Q: Which surface of the target does this binder cover?

A: It covers a mostly helical face of Programmed cell death protein 5, from a charged N-terminal helix to a hydrophobic patch and a neighbouring loop. All complexes here are models, and the outcomes are predicted from them, not measured.

Q: The target sequence is: MADEELEALRRQRLAELQAKHGDPGDAAQQEAKHREAEMRNSILAQVLDQSARARLSNLALVKPEKTKAVENYLIQMARYGQLSEKVSEQGLIEILKKVSQQTEKTTTVKFNRRKVMDSDEDDDY

The starting minibinder, 90 residues long, is: SELDEVRAMIQLVEDDIRIYEWQLLDLSIKIRQKISKIRNGEDTRENRRELRQLIREFMRVLRQYRRAIRELVLFKRHERRLEAEIAAAQ

This is the structural model for those sequences.
Amino acid sequence: MADEELEALRRQRLAELQAKHGDPGDAAQQEAKHREAEMRNSILAQVLDQSARARLSNLALVKPEKTKAVENYLIQMARYGQLSEKVSEQGLIEILKKVSQQTEKTTTVKFNRRKVMDSDEDDDY
Amino acid sequence: SELDEVRAMIQLVEDDIRIYEWQLLDLSIKIRQKISKIRNGEDTRENRRELRQLIREFMRVLRQYRRAIRELVLFKRHERRLEAEIAAAQ
Repeated sequence: MADEELEALRRQRLAELQAKHGDPGDAAQQEAKHREAEMRNSILAQVLDQSARARLSNLALVKPEKTKAVENYLIQMARYGQLSEKVSEQGLIEILKKVSQQTEKTTTVKFNRRKVMDSDEDDDY
Repeated sequence: SELDEVRAMIQLVEDDIRIYEWQLLDLSIKIRQKISKIRNGEDTRENRRELRQLIREFMRVLRQYRRAIRELVLFKRHERRLEAEIAAAQ
């Protein structure tokens, strides 16, 4: 067994641990959060063209919750390999509609089952 | 304690694994976009070279990820042994 290499790895991990948890203000935890935010933003920059990214940034100023939902949707599309090309501003608008429709469709389906007894469903089609 | 130390090492390795997973996602997007570019008429020597470089980097990070998974297995096995020793002493 290469005890020297294993012990070196343990010392490296211990030193890394002390650097991350030695600060009472959790500076190592803040660095980890910053690294993940950088990676998340890198993903979004790769899947959005410049005009789409600018539009999403503007949306973030007005509707931060909707912006977060769209960002999460884009990341999931990337995870499933559904983003072979950068999303244009028009493509982003279509995704915004899709996110809104999924929320509305889930809510509408619940309410429409109760409301079908009242009237026709002409508004949903 | 030794148990506390190994649990902290497990956390460090798990954090590394999460970063590697983000890196692999990043590279997979770049690879797919390069492939799409080549298929859409930009099948150039430079684009093929860049695609090969992206794949090599993906494989490099994948090896780091696999090594980290093996480290995690070793540390978790050590954690369970320490827990069993403590339980047996009680």

How do they meet?

A: Mostly through the binder's first helix. Its Trp22, Leu25 and Ile29 gather around target Ile43, while its Asp16 and second-helix Glu71 form salt bridges with target Arg13.

Q: What does the first step, R18D/I19V/K30R, do?

A: It ranks lower, so the start remains the working design. Binder Asp18 loses arginine's salt bridge to target Glu36, plausibly because both are now acidic. The shorter Val19 only grazes target Arg35, while Arg30 rests against target Gln46 as lysine does.

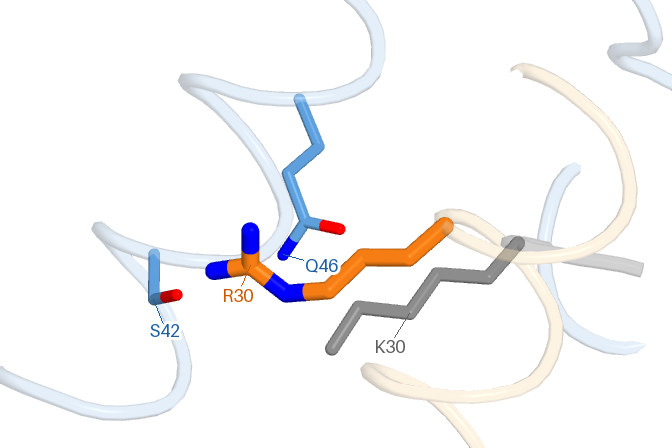
Binder change K30R, with the old side chain gray, the new one orange, and target Ser42 and Gln46 blue. Each close-up shows one of several predicted models, with close polar atoms joined by dashes; the discussion ignores those that don't recur across predictions.

Q: What about E5Y/I19Q/W22I?

A: Predicted binding is reduced, and the changes are dropped. In the working design, binder Glu5 has no steady partner, Ile19 meets target Arg35, and Trp22 covers target Met39, Arg40, Ile43 and Ile75. The variant cannot be placed reliably, so disturbed packing is only a possible explanation.

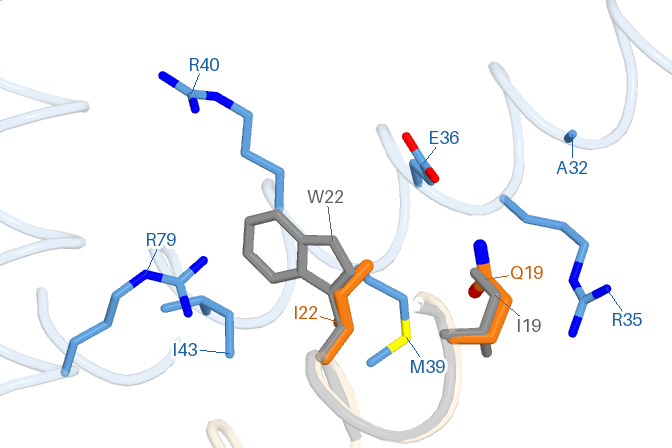
W22I and I19Q, laid onto the earlier design's pose, with target Arg35, Met39 and Ile43.

Q: And D15Y/W22T/Q33A?

A: That ranks far lower and is discarded. Binder Asp15 has no stable contact to lose, but Thr22 offers much less nonpolar surface than tryptophan, and Ala33 cannot make glutamine's hydrogen bond to the backbone of target Gln46. Either might matter, though the new pose is uncertain.

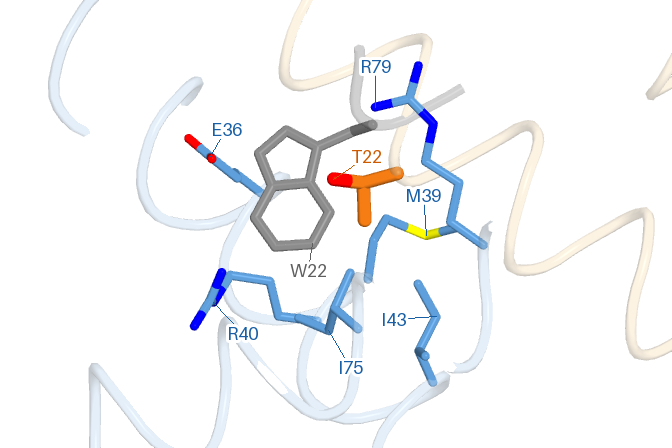
W22T beside target Met39, Arg40, Ile43 and Ile75.

Q: How does Q23S/K30V/Q33V fare?

A: Predicted binding is greatly reduced, so the start stays. Beforehand, binder Gln23 brushes target Met39, and Lys30 and Gln33 both engage target Gln46. No dependable arrangement emerges afterwards. Valines may lack the reach, and their branching suits helices less well.

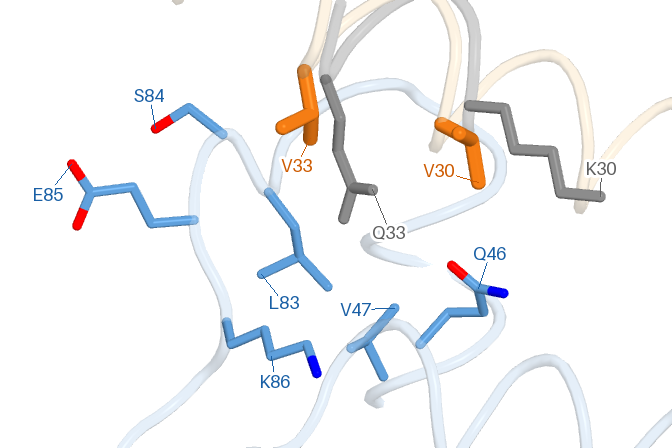
Q33V and K30V with target Gln46, Val47 and the loop around Glu85.

Q: What happens with W22L alone?

A: It ranks higher and becomes the working design. Binder Leu22 keeps target Met39, Arg40 and Ile43, trading Ile75 for Glu36. On the second helix, Leu74 gains target Leu9 and His78 gains target Arg10, although binder Ile29 loses some packing and Gln33 its backbone hydrogen bond. Perhaps the smaller hydrophobic side chain lets the helices settle differently.

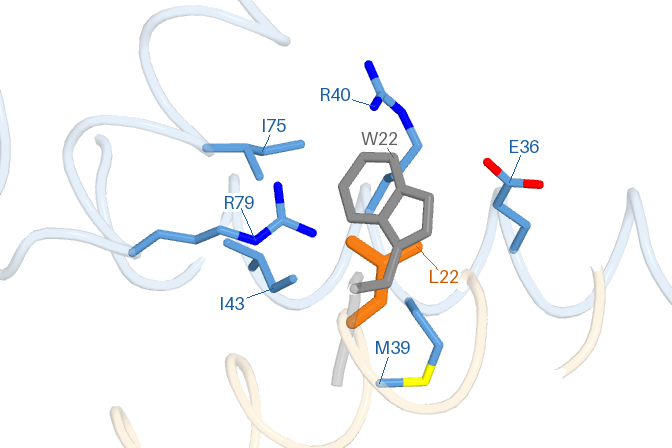
W22L among target Glu36, Met39, Arg40 and Ile43.

Q: And M9I, early in the first helix?

A: Predicted binding is essentially unchanged, so methionine stays. Binder Ile9 retains target Arg13 and Leu14 and adds Arg10, but the second helix gives up contacts in that region, which may offset the gain.

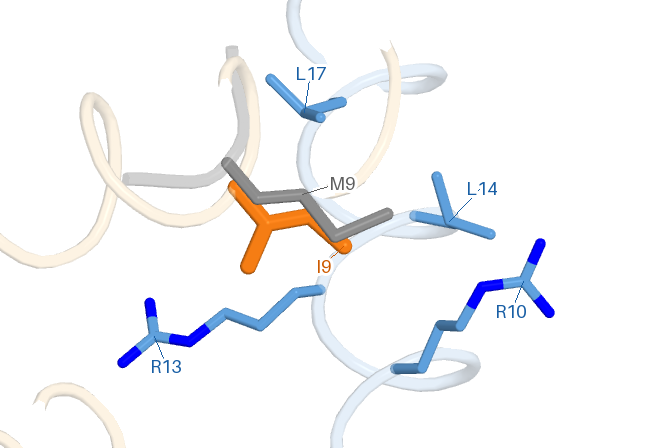
M9I with target Arg10, Arg13, Leu14 and Leu17.

Q: What comes of L22W/Q33S/L74M?

A: It ranks lower and is set aside. Binder Trp22 regains target Ile75 and hydrogen bonds to target Glu36. However, Ser33 loses a faint contact with target Gln46, and Met74 merely skims target Leu6, where leucine packs against both Leu6 and Leu9. Undoing W22L may contribute, but this step cannot separate the causes.

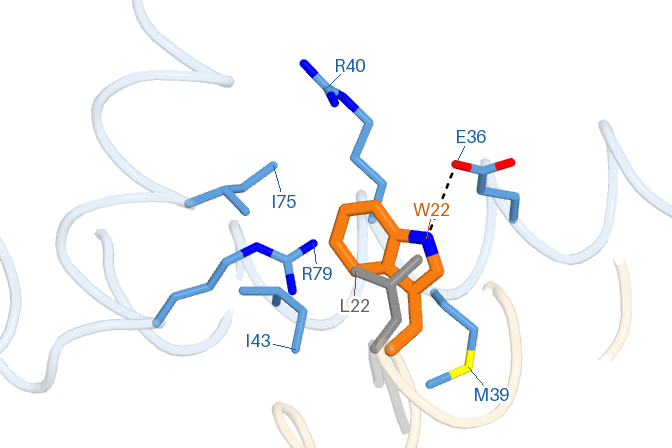
L22W beside target Glu36, Met39, Ile43 and Ile75.

Q: How about D16N/I29S/F75A?

A: Predicted binding is sharply reduced, and nothing is kept. The changes remove the charge that binder Asp16 pairs with target Arg13, the bulk of Ile29 against target Gln46, and the Phe75 ring lying on target Arg10 and Arg13. Weakening the hold on Arg13 from both helices could be costly, but there is no trustworthy pose to check.

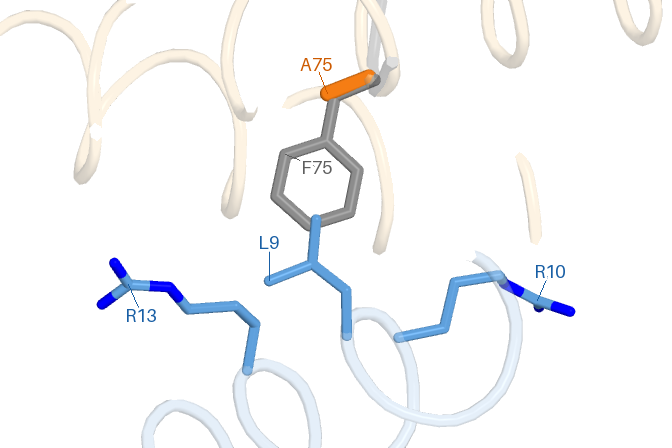
F75A, laid onto the earlier design's pose, with target Leu9, Arg10 and Arg13.

Q: What does R18V/D26R/L74F give?

A: It ranks about level and is not adopted. Binder Val18 touches target Glu36 without the former salt bridge. Arg26 keeps aspartate's packing and its hydrogen bond to target Ser42, but not the one to Gln46. Phe74 meets target Arg10 and Arg13 instead of Leu6 and Leu9. The binder shifts and its Asp16 salt bridge breaks, so new packing elsewhere may be compensating.

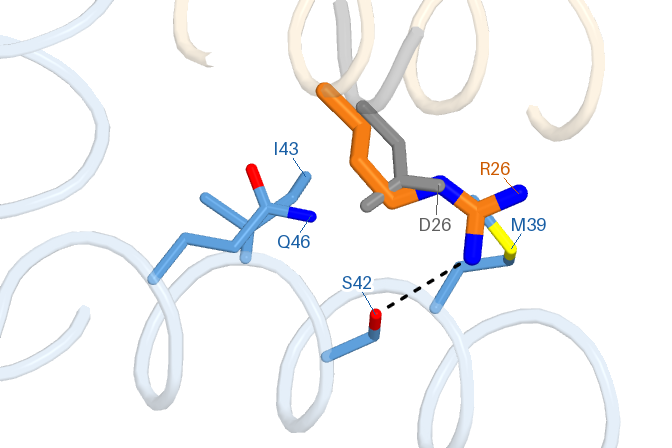
D26R with target Met39, Ser42, Ile43 and Gln46.

Q: And D26L/N40R/R70Y?

A: This ranks far higher and becomes the working design. Binder Leu26 exchanges aspartate's hydrogen bonds for packing across target Met39, Ser42, Ile43 and Gln46, plausibly avoiding the cost of burying a charge. Two previously idle binder positions join in: Arg40 forms a salt bridge with target Glu85, and Tyr70 lies against target Glu5 and hydrogen bonds to it. The pose also moves, and no single change can take the credit.

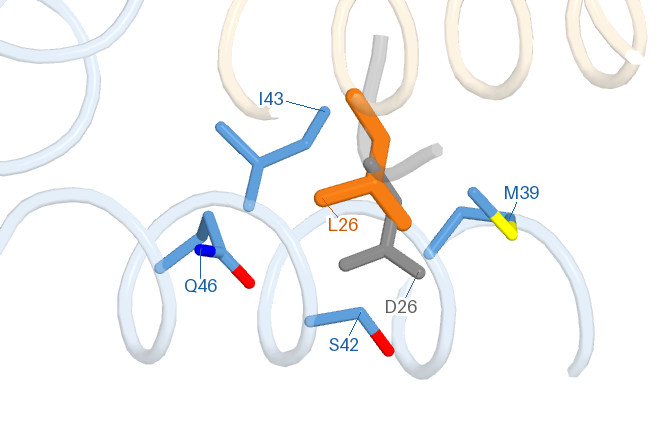
D26L with target Met39, Ser42, Ile43 and Gln46.

Q: What is the effect of D15N?

A: Predicted binding is about unchanged, and aspartate stays. Binder Asn15 still rests on target Ala32 and adds a hydrogen bond to target Gln29. Such a bond may gain little if it simply replaces bonds to water.

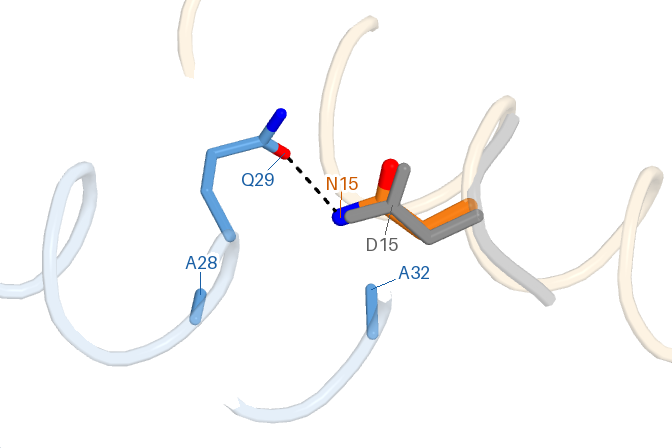
D15N near target Ala28, Gln29 and Ala32.

Q: Where does L22W/S36A/Y70R land?

A: It ranks about the same, so the working design stands. Binder Ala36 loses serine's hydrogen bond to target Glu85, and Arg70 lets go of target Glu5. Trp22 adds target Arg40, Ile75 and a hydrogen bond to Glu36, possibly balancing those losses. Tryptophan thus appears tolerable in this setting.

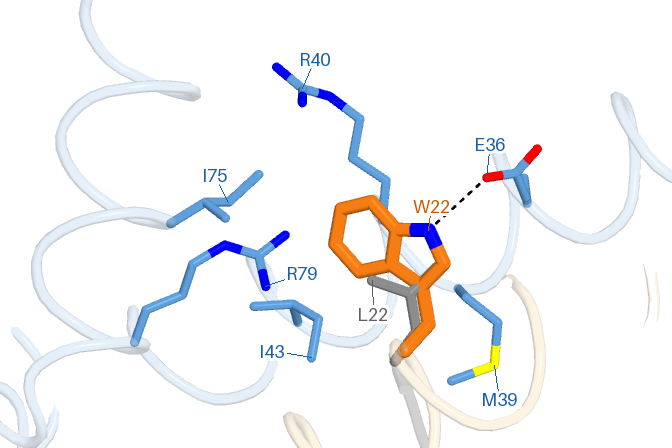
L22W among target Glu36, Met39, Arg40 and Ile75.

Q: What about R32N/Y70N/E71V?

A: Predicted binding is roughly unchanged, and the changes are left behind. Binder Asn32 loses arginine's contacts with target Ala78 and Gly81, Asn70 loses target Glu5, and Val71 touches target Arg13 without glutamate's salt bridge. Binder Met9 and Leu12 pick up target Pro24, but the contacts do not fully explain why the losses cost so little.

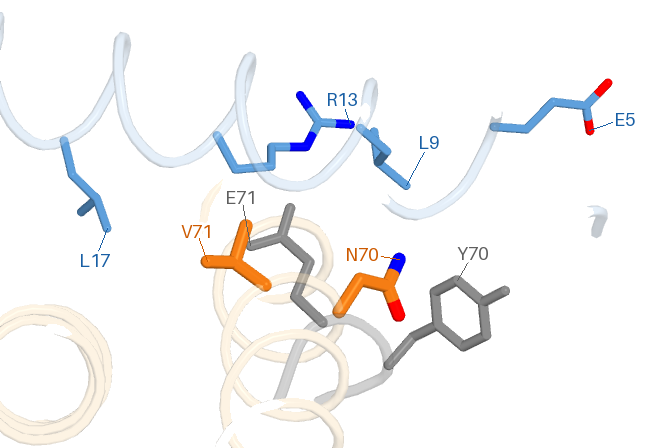
E71V and Y70N with target Glu5, Leu9 and Arg13.

Q: How does M9I/Q23K/I29V do?

A: Predicted binding is improved, and all three are carried forward. Binder Ile9 keeps target Arg10, Arg13 and Leu14, Lys23 keeps target Met39, and Val29 keeps target Gln46 and Val47 while losing Ala78. Elsewhere, binder Glu5, Gln33 and Arg40 gain packing against target Leu14, Ser84 and Glu85, respectively. Since M9I alone makes little difference in an earlier design, the gain may come from the other changes or the combination.

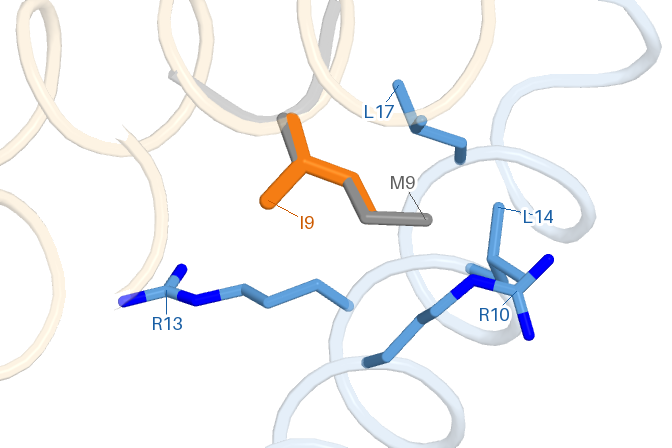
M9I beside target Arg10, Arg13, Leu14 and Leu17.

Q: And R18K?

A: It ranks about level, so arginine remains. Binder Lys18 has only slight contact with target Glu36 and no salt bridge. An unfavorable approach between binder Asp15 and that glutamate also disappears, which may compensate.

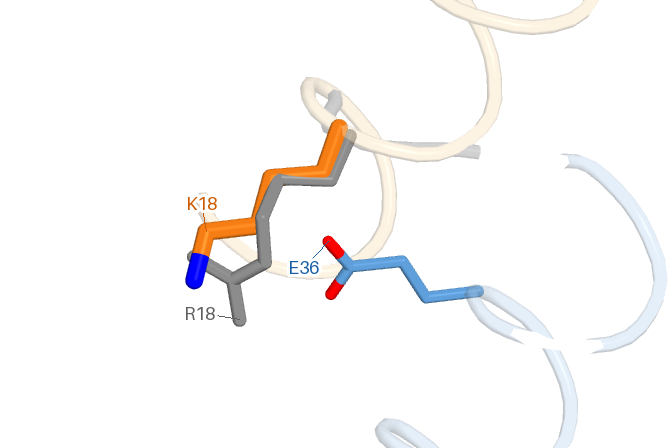
R18K next to target Glu36.

Q: What does S36N do?

A: Predicted binding is effectively unchanged, and serine is retained. Binder Ser36 only brushes target Ser84 and Glu85, whereas Asn36 packs against the former and hydrogen bonds to the latter. Competition from water may limit the benefit.

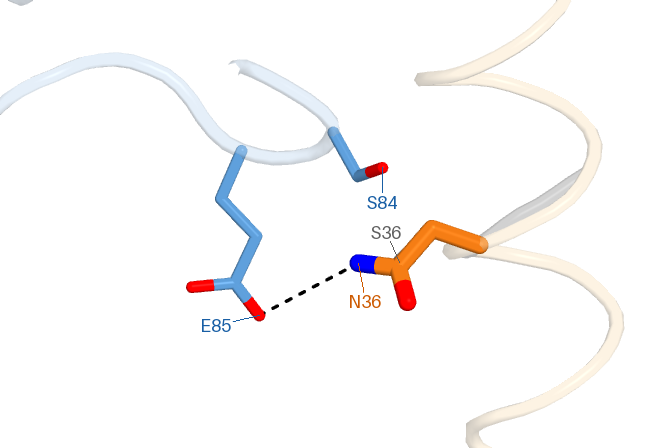
S36N with target Ser84 and Glu85.

Q: Which design is best overall?

A: The one carrying M9I/W22L/Q23K/D26L/I29V/N40R/R70Y, which ranks far higher than the start and has a confidently predicted interface. Its sequence is: SELDEVRAIIQLVEDDIRIYELKLLLLSVKIRQKISKIRRGEDTRENRRELRQLIREFMRVLRQYRRAIYELVLFKRHERRLEAEIAAAQ

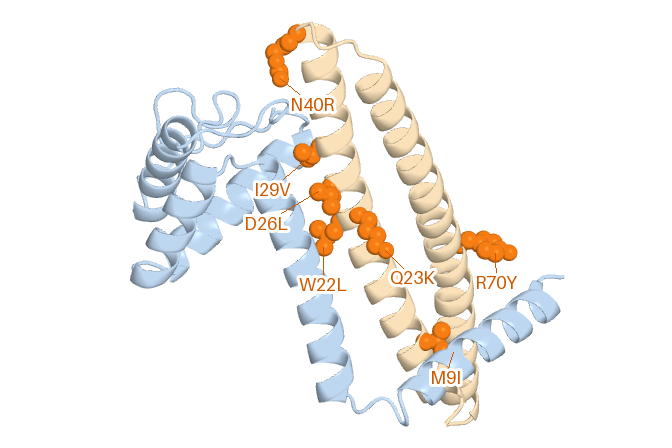
The whole final complex, with the target pale blue, the binder pale orange and side chains that differ from the start as orange spheres.

Q: What does this target want from a binder?

A: The predictions favor a nonpolar helical face over target Met39 and Ile43, with leucines at binder positions 22, 25 and 26 and Val29 alongside. Of these, only Leu22 has its benefit isolated. Around target Arg13, they favor hydrophobic packing from binder Ile9 and Phe75 with acidic Asp16 and Glu71 nearby, though either salt bridge can be lost in some combinations. Long polar side chains at binder positions 30 and 33 suit target Gln46. At the edges, binder Arg40 pairs with target Glu85, while binder Tyr70 appears replaceable.

The predictions disfavor combinations that put isoleucine or threonine at binder position 22, place an acid at 18, shorten both 30 and 33, or strip charge and bulk from 16, 29 and 75 together. Extra hydrogen bonds from positions 15 and 36 bring no clear predicted gain.